# Tuning a nanobody against a DUF4286 protein

The target was a DUF4286 domain-containing protein from the FCB group of bacteria, and the sequence used may be just one domain of it. The nanobody's site covered the end of a helix, the loop after it and the start of a strand.

Target sequence: MGVYIVTINIKRQVEEEWLNWMKEEHIPDIMNAGFFNSYEIFKVVIPDTVSDEAVYQFHYRFNSIDDYYQYAEKAAPEFQRKHSEKFLGKFKASRAILKKID

Starting nanobody: EVQLVESGGGLVQTGDSLRLSCAASGSIADAHFLAWFRQAPGKQRELVARVKRDGTTEYADFAKVRFTISRDTAKQTVYLQMSSLRPEDTAVYYCAVLLSKRNYWGQGTQVTVSS

Here is the predicted structure of the unmutated complex.
Amino acid sequence: MGVYIVTINIKRQVEEEWLNWMKEEHIPDIMNAGFFNSYEIFKVVIPDTVSDEAVYQFHYRFNSIDDYYQYAEKAAPEFQRKHSEKFLGKFKASRAILKKID
Amino acid sequence: EVQLVESGGGLVQTGDSLRLSCAASGSIADAHFLAWFRQAPGKQRELVARVKRDGTTEYADFAKVRFTISRDTAKQTVYLQMSSLRPEDTAVYYCAVLLSKRNYWGQGTQVTVSS
């Protein structure tokens, strides 16, 4: 079992619009692809930056690392492209893949 | 937590129709989507059809003309009406819902279409 984590720094000017689109369109489409069994959304409160960005983490849970590899190969490029097309220049993203140890 | 149970599969002839049912153990009224997937032997699982909370439907190309997804929220049930079945539709069909940020899957129902 594991977690795919996407950390997004988003410009505050588009934060509300972006988060609504994430919740109502983008994340449901990702979940419908069938590679992840659940998700959670976190807003980073510490460290607090007084900059023009907010920071979010999206946690997608998967049963097997093979599910992540299939997602990365078959689906991730299209979903990343859609996000970039809509919010070009307004965000930065980083990713981590975690394995449950206990 | 929601459990999903598919039924309505079986052995049929080319050209026949079948209606698959997916009964949920709890409310699916607020599900973000309800979907049918299928998996043929040695192939990857693929989307057949989905319906979102707002009623928007989406179909795979092979299903657009021949299959219809629908829901009965009073009965907590999702349907897939399949018509003009072909041997290549032979697969295990799975019901899936996205509810409360979780994907729930049924155990599947076998559809076999003979020539």
């Amino acid at each position: 079992m594991g977690v795919y984590i996407v950390t997004i720094n988003i410009k505050r000017q588009v934060e509300e619009e972006w988060l609504n689109w994430m919740k109502e369109e983008h994340i449901p489409d990702i979940m419908n692809a069938g590679f992840f069994n659940s998700y959670e959304i976190f807003k980073v409160v510490i460290p607090d930056t007084v900059s023009d960005e907010a920071v979010y983490q999206f946690h997608y849970r998967f049963n097997s690392i093979d599910d992540y590899y299939q997602y990365a190969e078959k689906a991730a490029p299209e979903f990343q492209r859609k996000h970039s097309e809509k919010f070009l220049g307004k965000f930065k993203a980083s990713r981590a893949i975690l394995k449950k140890i206990d | 937590e929601v459990q999903l149970v598919e039924s309505g599969g079986g052995l049929v002839q080319t050209g026949d129709s079948l209606r698959l049912s997916c009964a949920a153990s709890g409310s699916i009224a607020d599900a973000h989507f309800l979907a049918w997937f299928r998996q043929a032997p040695g192939k990857q699982r693929e989307l057949v059809a989905r319906v979102k909370r707002d009623g928007t439907t989406e179909y795979a190309d092979f299903a657009k003309v021949r299959f219809t997804i629908s829901r009965d929220t009073a009965k907590q049930t999702v349907y897939l009406q399949m018509s003009s079945l072909r041997p290549e539709d032979t697969a295990v069909y799975y019901c899936a819902v996205l509810l409360s940020k979780r994907n729930y899957w049924g155990q599947g129902t076998q559809v076999t279409v003979s020539s």

Nothing was measured in a lab: every structure was computed, and every effect was judged from the predicted interface. Residues are numbered sequentially along each chain, not by an antibody scheme.

At the start, the nanobody's CDR1 and CDR2 loops faced the target helix, which offered acidic E24, E25 and D29, nonpolar P28 and M31, and polar N32. CDR3 lay along the target strand from N37 to Y39. Each variant was made by mutating the best design so far.

1. The first variant was L98P+R102Y, both in CDR3. L98 had rested on the target's P28 and M31, while R102 only grazed its N37 and S38. The pair was predicted to destabilize the complex and was dropped. No reliable pose emerged. Proline may have bent the loop and removed useful nonpolar contact, though the tyrosine could also have contributed.

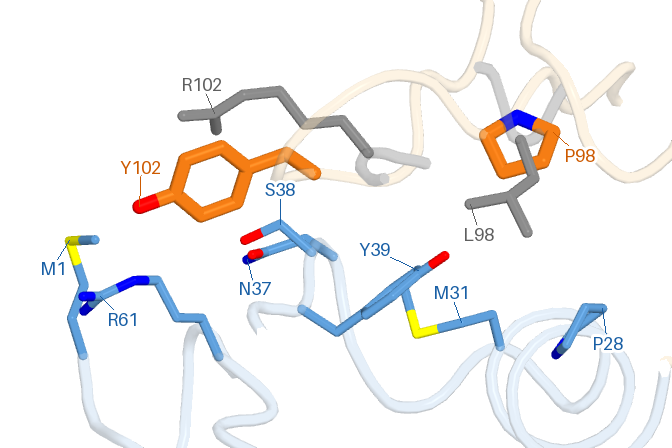
L98P+R102Y laid onto the earlier pose near target P28, M31, N37 and S38, with old side chains gray, new ones orange and target residues blue. Throughout, dashed lines are the polar contacts of just the one model drawn; only those that persist from model to model count as bonds in the text.

2. In A35V+N103R, the alanine had only brushed target N32. N103 had hydrogen-bonded to the backbone of target M31 and F36, and met target N37 through both packing and a backbone-to-backbone bond. This variant was expected to be a weaker binder. Its placement was uncertain, perhaps because one or both larger side chains did not fit.

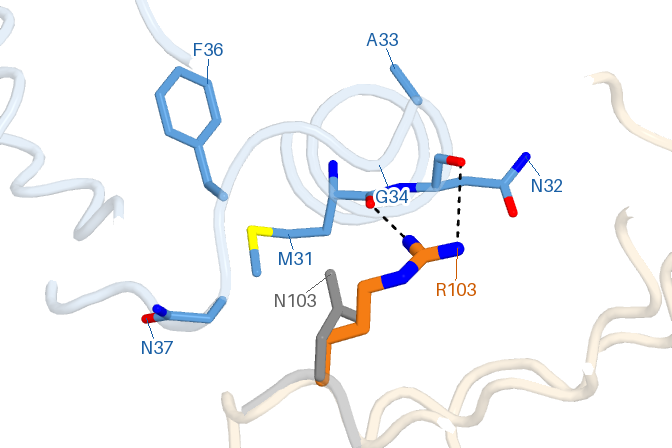
N103R beside the target stretch from M31 to N37.

3. H32N+R102T replaced a histidine lying against target E24 and P28, along with the arginine at the edge of the target strand. The mutations were expected to hurt, and the starting design stayed. There was no dependable structure to inspect, but asparagine may have covered P28 less well than the flat histidine ring.

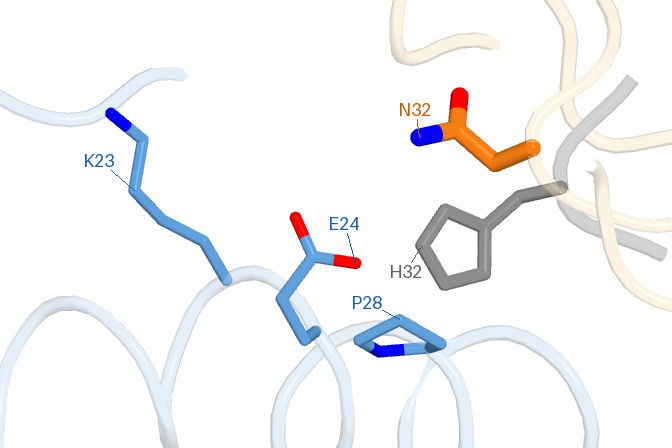
H32N with target K23, E24 and P28.

4. Next came R50L+R102H. R50, in CDR2, had formed a salt bridge with target D29 and leaned on N32, whereas R102 had made little contact. The variant was predicted to bind worse and could not be placed with confidence. Leucine cannot hydrogen-bond to either of those polar target residues, a possible cost that could not be separated from that of R102H.

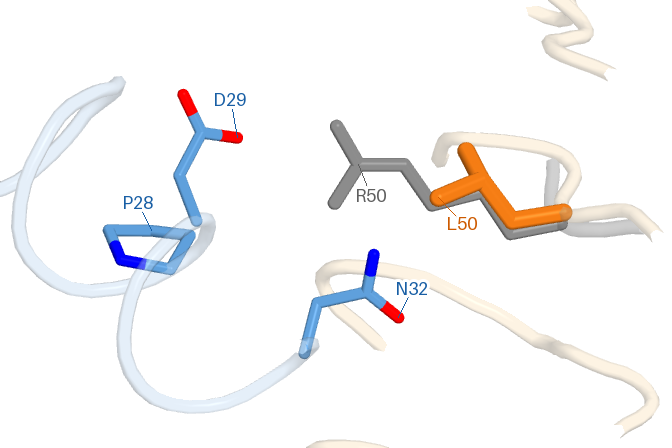
R50L with target P28, D29 and N32.

5. F33Y+K101G changed both halves of the interface. F33 had touched target M31 and N32. K101 had lain against target Y39, bonded to its backbone and formed a salt bridge with E40. Predicted binding was about the same, so neither mutation was kept. Y33 contacted target P28 and N32, G101 retained only the backbone bond, and framework Q44 lost its packing on target K74. The lysine side chain seemed dispensable here, unless the tyrosine offset its loss.

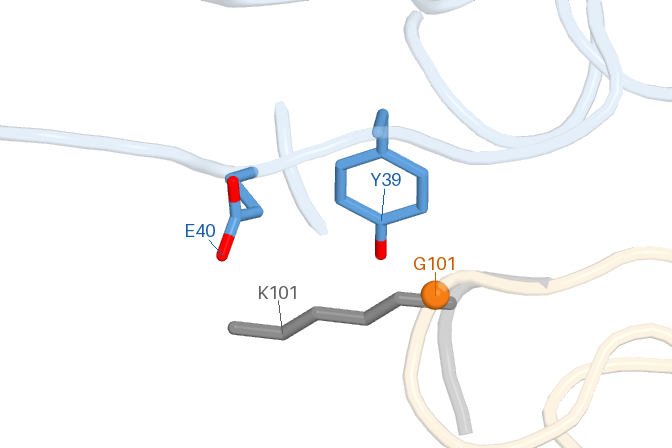
K101G with target Y39 and E40.

6. R50T+R53N removed two CDR2 arginines. R50 had paired with target D29 and touched N32, and R53 had paired with target E24. This variant was predicted to bind far better and became the best design so far. T50 hydrogen-bonded to target N32 and sat against it, while N53 made no lasting contact. Framework F37 gained contact with target A33 and G34, although Q44 left target K74 and K52 lost its bridge to target E25. A short polar residue at 50 may have let the framework settle closer, outweighing the lost salt bridges.

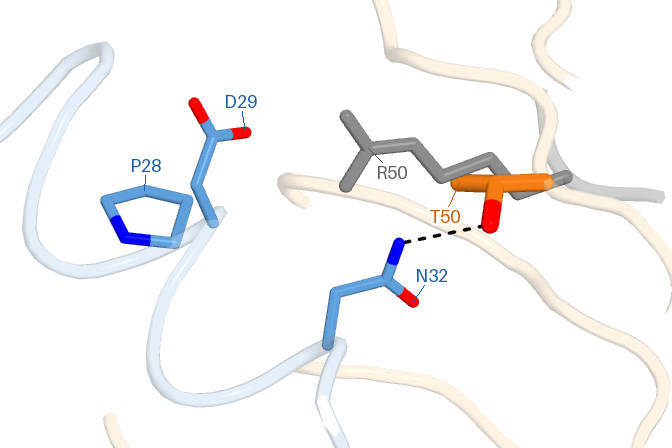
R50T with target P28, D29 and N32.

7. L98F+N103D altered the leucine over target P28 and M31 and the asparagine bonded to the target backbone at M31, F36 and N37. Together they were predicted to destabilize the complex severely, and no trustworthy pose resulted. Aspartate's side chain cannot donate hydrogen bonds to backbone carbonyls, and phenylalanine may have been too bulky, so either could have been responsible.

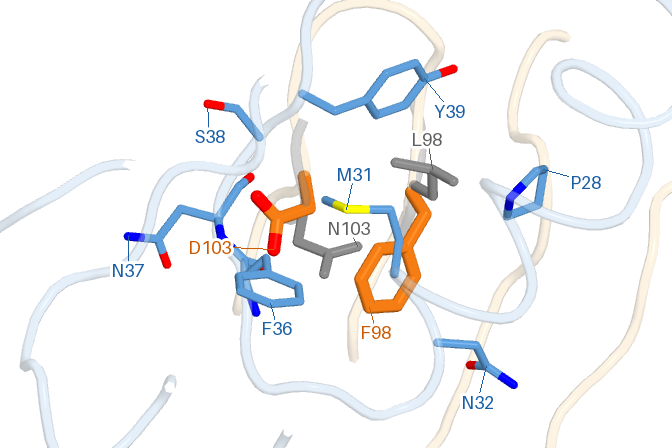
L98F+N103D laid onto the earlier pose near target P28, M31, F36 and N37.

8. F33M stood alone, replacing a ring that by now covered target P28, M31 and N32. It was expected to hurt a great deal. The new contacts could not be established. Since methionine is also nonpolar, the position probably needed the broad, rigid face of an aromatic ring.

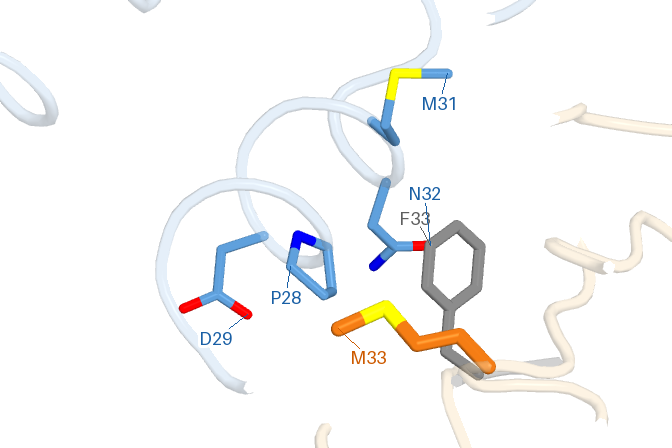
F33M with target P28, D29, M31 and N32.

9. A35S+R102H changed the alanine just within reach of target N32 and the arginine that now rested on target S38. The result was expected to be a much weaker binder, with no clear binding geometry. The contacts did not explain so large a loss, or show which mutation caused it.

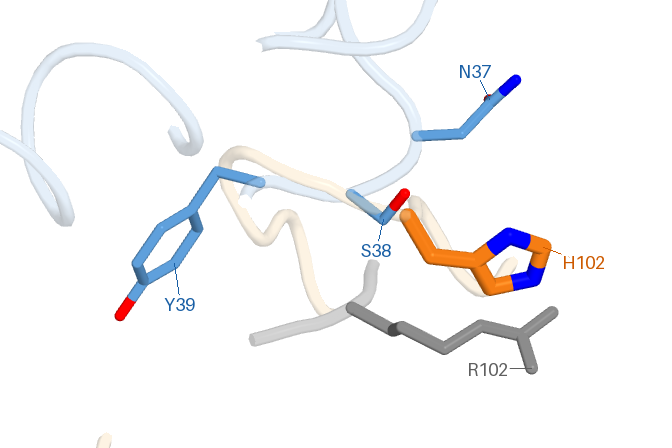
R102H laid onto the earlier pose beside target N37, S38 and Y39.

10. The single mutation N103M replaced the side chain that hydrogen-bonded to the backbone of target M31 and F36 and touched N37. It was predicted to stabilize the complex greatly, and was carried forward with T50 and N53. M103 nestled against target M31 and N37 and kept the backbone-to-backbone bond to N37, while binder L98 gained contact with target Y39. A flexible nonpolar chain probably extended the hydrophobic patch around M31, which may have been worth more than hydrogen bonds that compete with water.

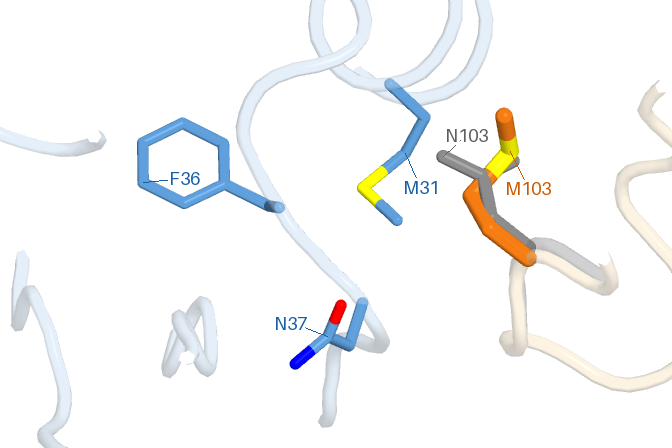
N103M with target M31, F36 and N37.

11. With A35E+K52H, the residues replaced were the alanine skimming target N32 and the lysine paired with target D29. The variant was predicted to bind far worse. E35 made a hydrogen bond to N32, but H52 found no stable partner. Binder L47 and T50 also lost their packing on N32, and Q44 came away from target Q70. Removing a positive charge and adding a negative one near an acidic helix was a likely cost, as was crowding.

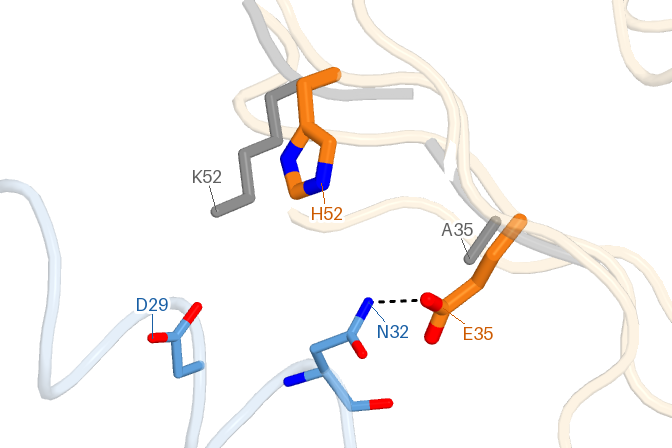
A35E+K52H with target D29 and N32.

12. A35Q changed that same lightly touching alanine on its own, this time without adding charge. A much weaker binder was expected. Q35 pressed against target N32 and hydrogen-bonded to both its side chain and its backbone, yet binder L47 lost contact with N32 and Q44 with target Q70. The longer side chain apparently made its bonds at the expense of the surrounding framework's fit.

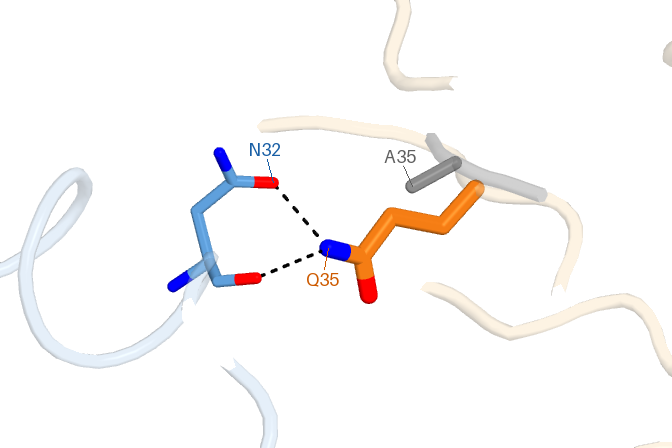
A35Q with target N32.

13. L98Y+M103I reshaped the nonpolar pair in CDR3. L98 had contacted target P28, M31 and Y39, and M103 had contacted target M31 and N37. These mutations were expected to hurt badly, and they left the pose unresolved. Tyrosine adds bulk and a hydroxyl, and isoleucine branches close to the backbone, so either might have spoiled the fit around M31.

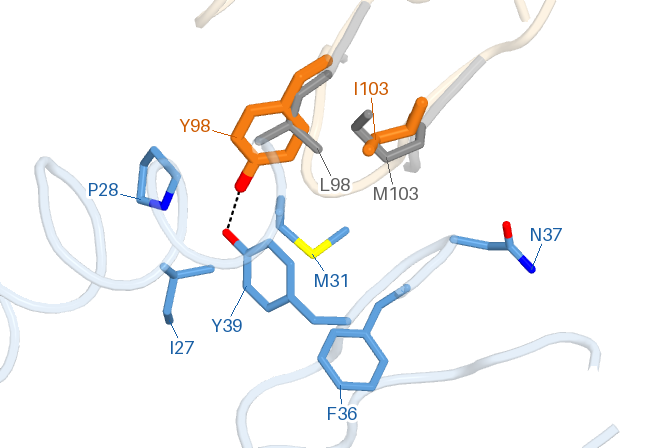
L98Y+M103I with target P28, M31, N37 and Y39.

14. T50R+K101S restored arginine in place of the threonine bonded to target N32, and shortened the lysine that met target Y39 and E40. The pair was predicted to destabilize the complex greatly. R50 regained the salt bridge to target D29 and touched N32 without hydrogen-bonding to it. S101 held on to Y39 but not E40. This fitted a preference for threonine at 50, although K101S may have shared the blame.

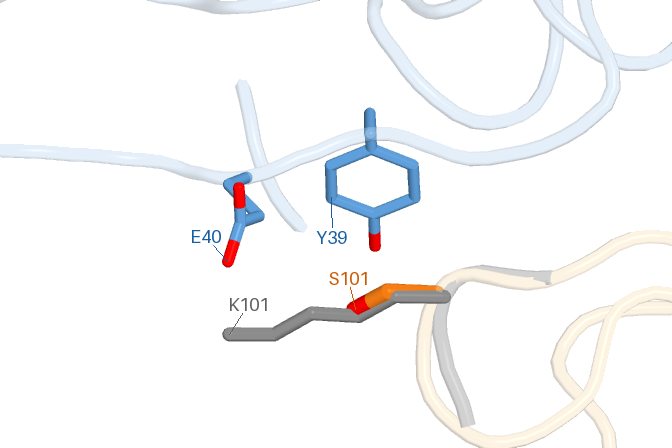
K101S with target Y39 and E40.

15. F33Y+M103Y introduced two tyrosines. F33 had covered target P28, M31 and N32, and M103 had lain against target M31 and N37. The variant was predicted to bind much worse, and no convincing arrangement was found. Because F33Y had been tolerated alongside K101G in variant 5, a bulky, rigid ring at 103 was the likelier problem.

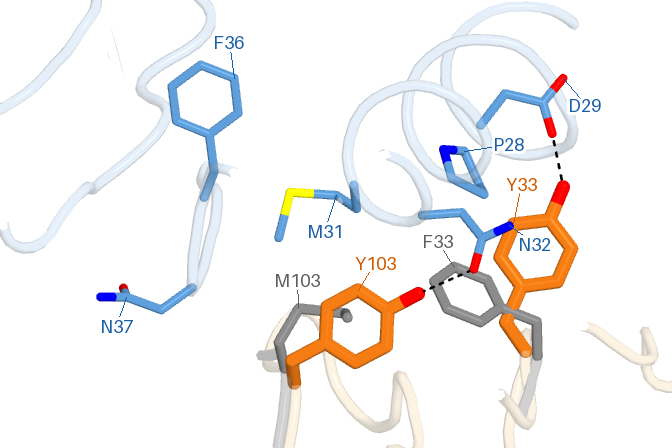
F33Y+M103Y with target P28, M31, N32, F36 and N37.

16. F33W+N53R enlarged the ring over target P28, M31 and N32, and returned arginine to a position where asparagine had no regular partner. This was expected to be a stronger binder, and it became the best design so far. W33 kept the ring's contacts and added a hydrogen bond to the backbone of target P28, while R53 only grazed target E24. Tryptophan's wider face and NH donor offered the more plausible explanation, though neither mutation was tested alone.

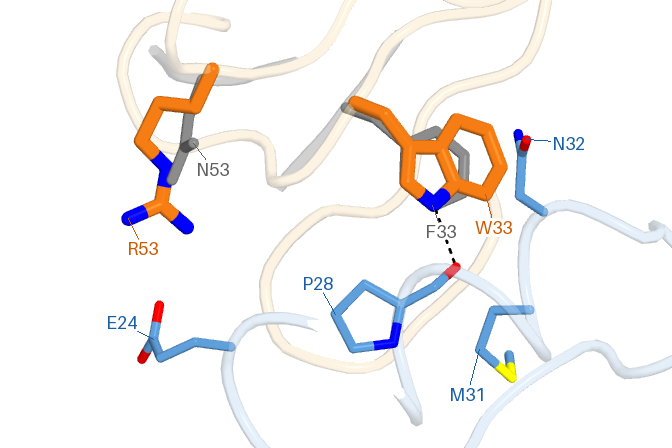
F33W+N53R with target E24, P28, M31 and N32.

17. T50S+K101S trimmed the threonine that touched and hydrogen-bonded to target N32, and the lysine lying along target Y39. The change was expected to hurt and was not kept. S50 preserved the hydrogen bond but lost the packing, while S101 retained both its packing and its backbone bond with Y39. That pointed to threonine's methyl group as useful, without ruling out a cost from K101S.

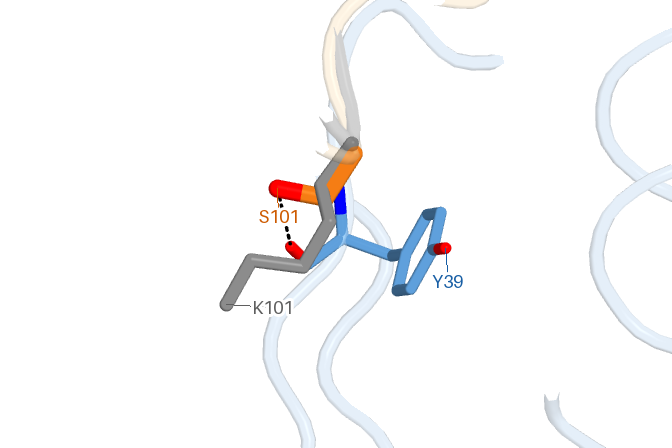
K101S with target Y39.

The best design overall was variant 16, which differed from the start by F33W+R50T+N103M, position 53 having returned to arginine. It was predicted to bind far better than the starting nanobody, and its interface was modelled with confidence.

Final nanobody: EVQLVESGGGLVQTGDSLRLSCAASGSIADAHWLAWFRQAPGKQRELVATVKRDGTTEYADFAKVRFTISRDTAKQTVYLQMSSLRPEDTAVYYCAVLLSKRMYWGQGTQVTVSS

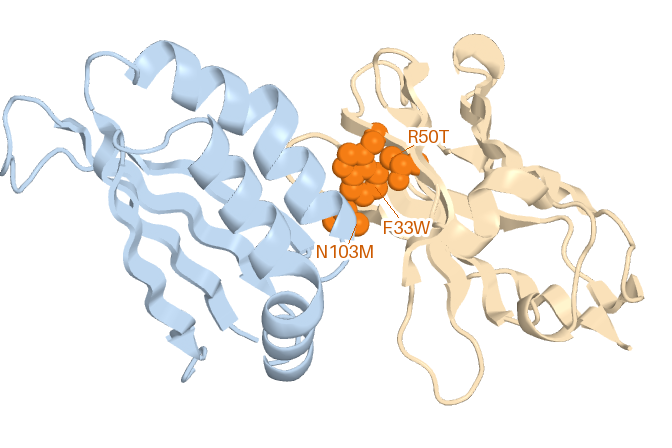
The whole final complex, with the target pale blue, the nanobody pale orange and the side chains changed by F33W+R50T+N103M as orange spheres.

Against this target, the predictions favored well-fitted nonpolar cover for its P28 and M31. On the binder, that meant an aromatic ring at 33, with tryptophan in the best design, plus leucine at 98 and flexible methionine at 103. Around target N32 they favored compact residues: threonine at 50, which both packed and hydrogen-bonded, and alanine at 35. The best design also kept H32 on target P28, K52 paired with target D29, and backbone bonds from positions 101 and 103 to the target strand.

The clearest things to avoid were methionine at 33 and glutamine at 35, each tested alone. Every other replacement of A35, every change to L98 or R102, and arginine, aspartate, isoleucine or tyrosine at 103 also fared poorly, though always alongside another mutation. Extra salt bridges and hydrogen bonds did not reliably improve predicted binding, and the predictions favored side chains that fitted without displacing their neighbors.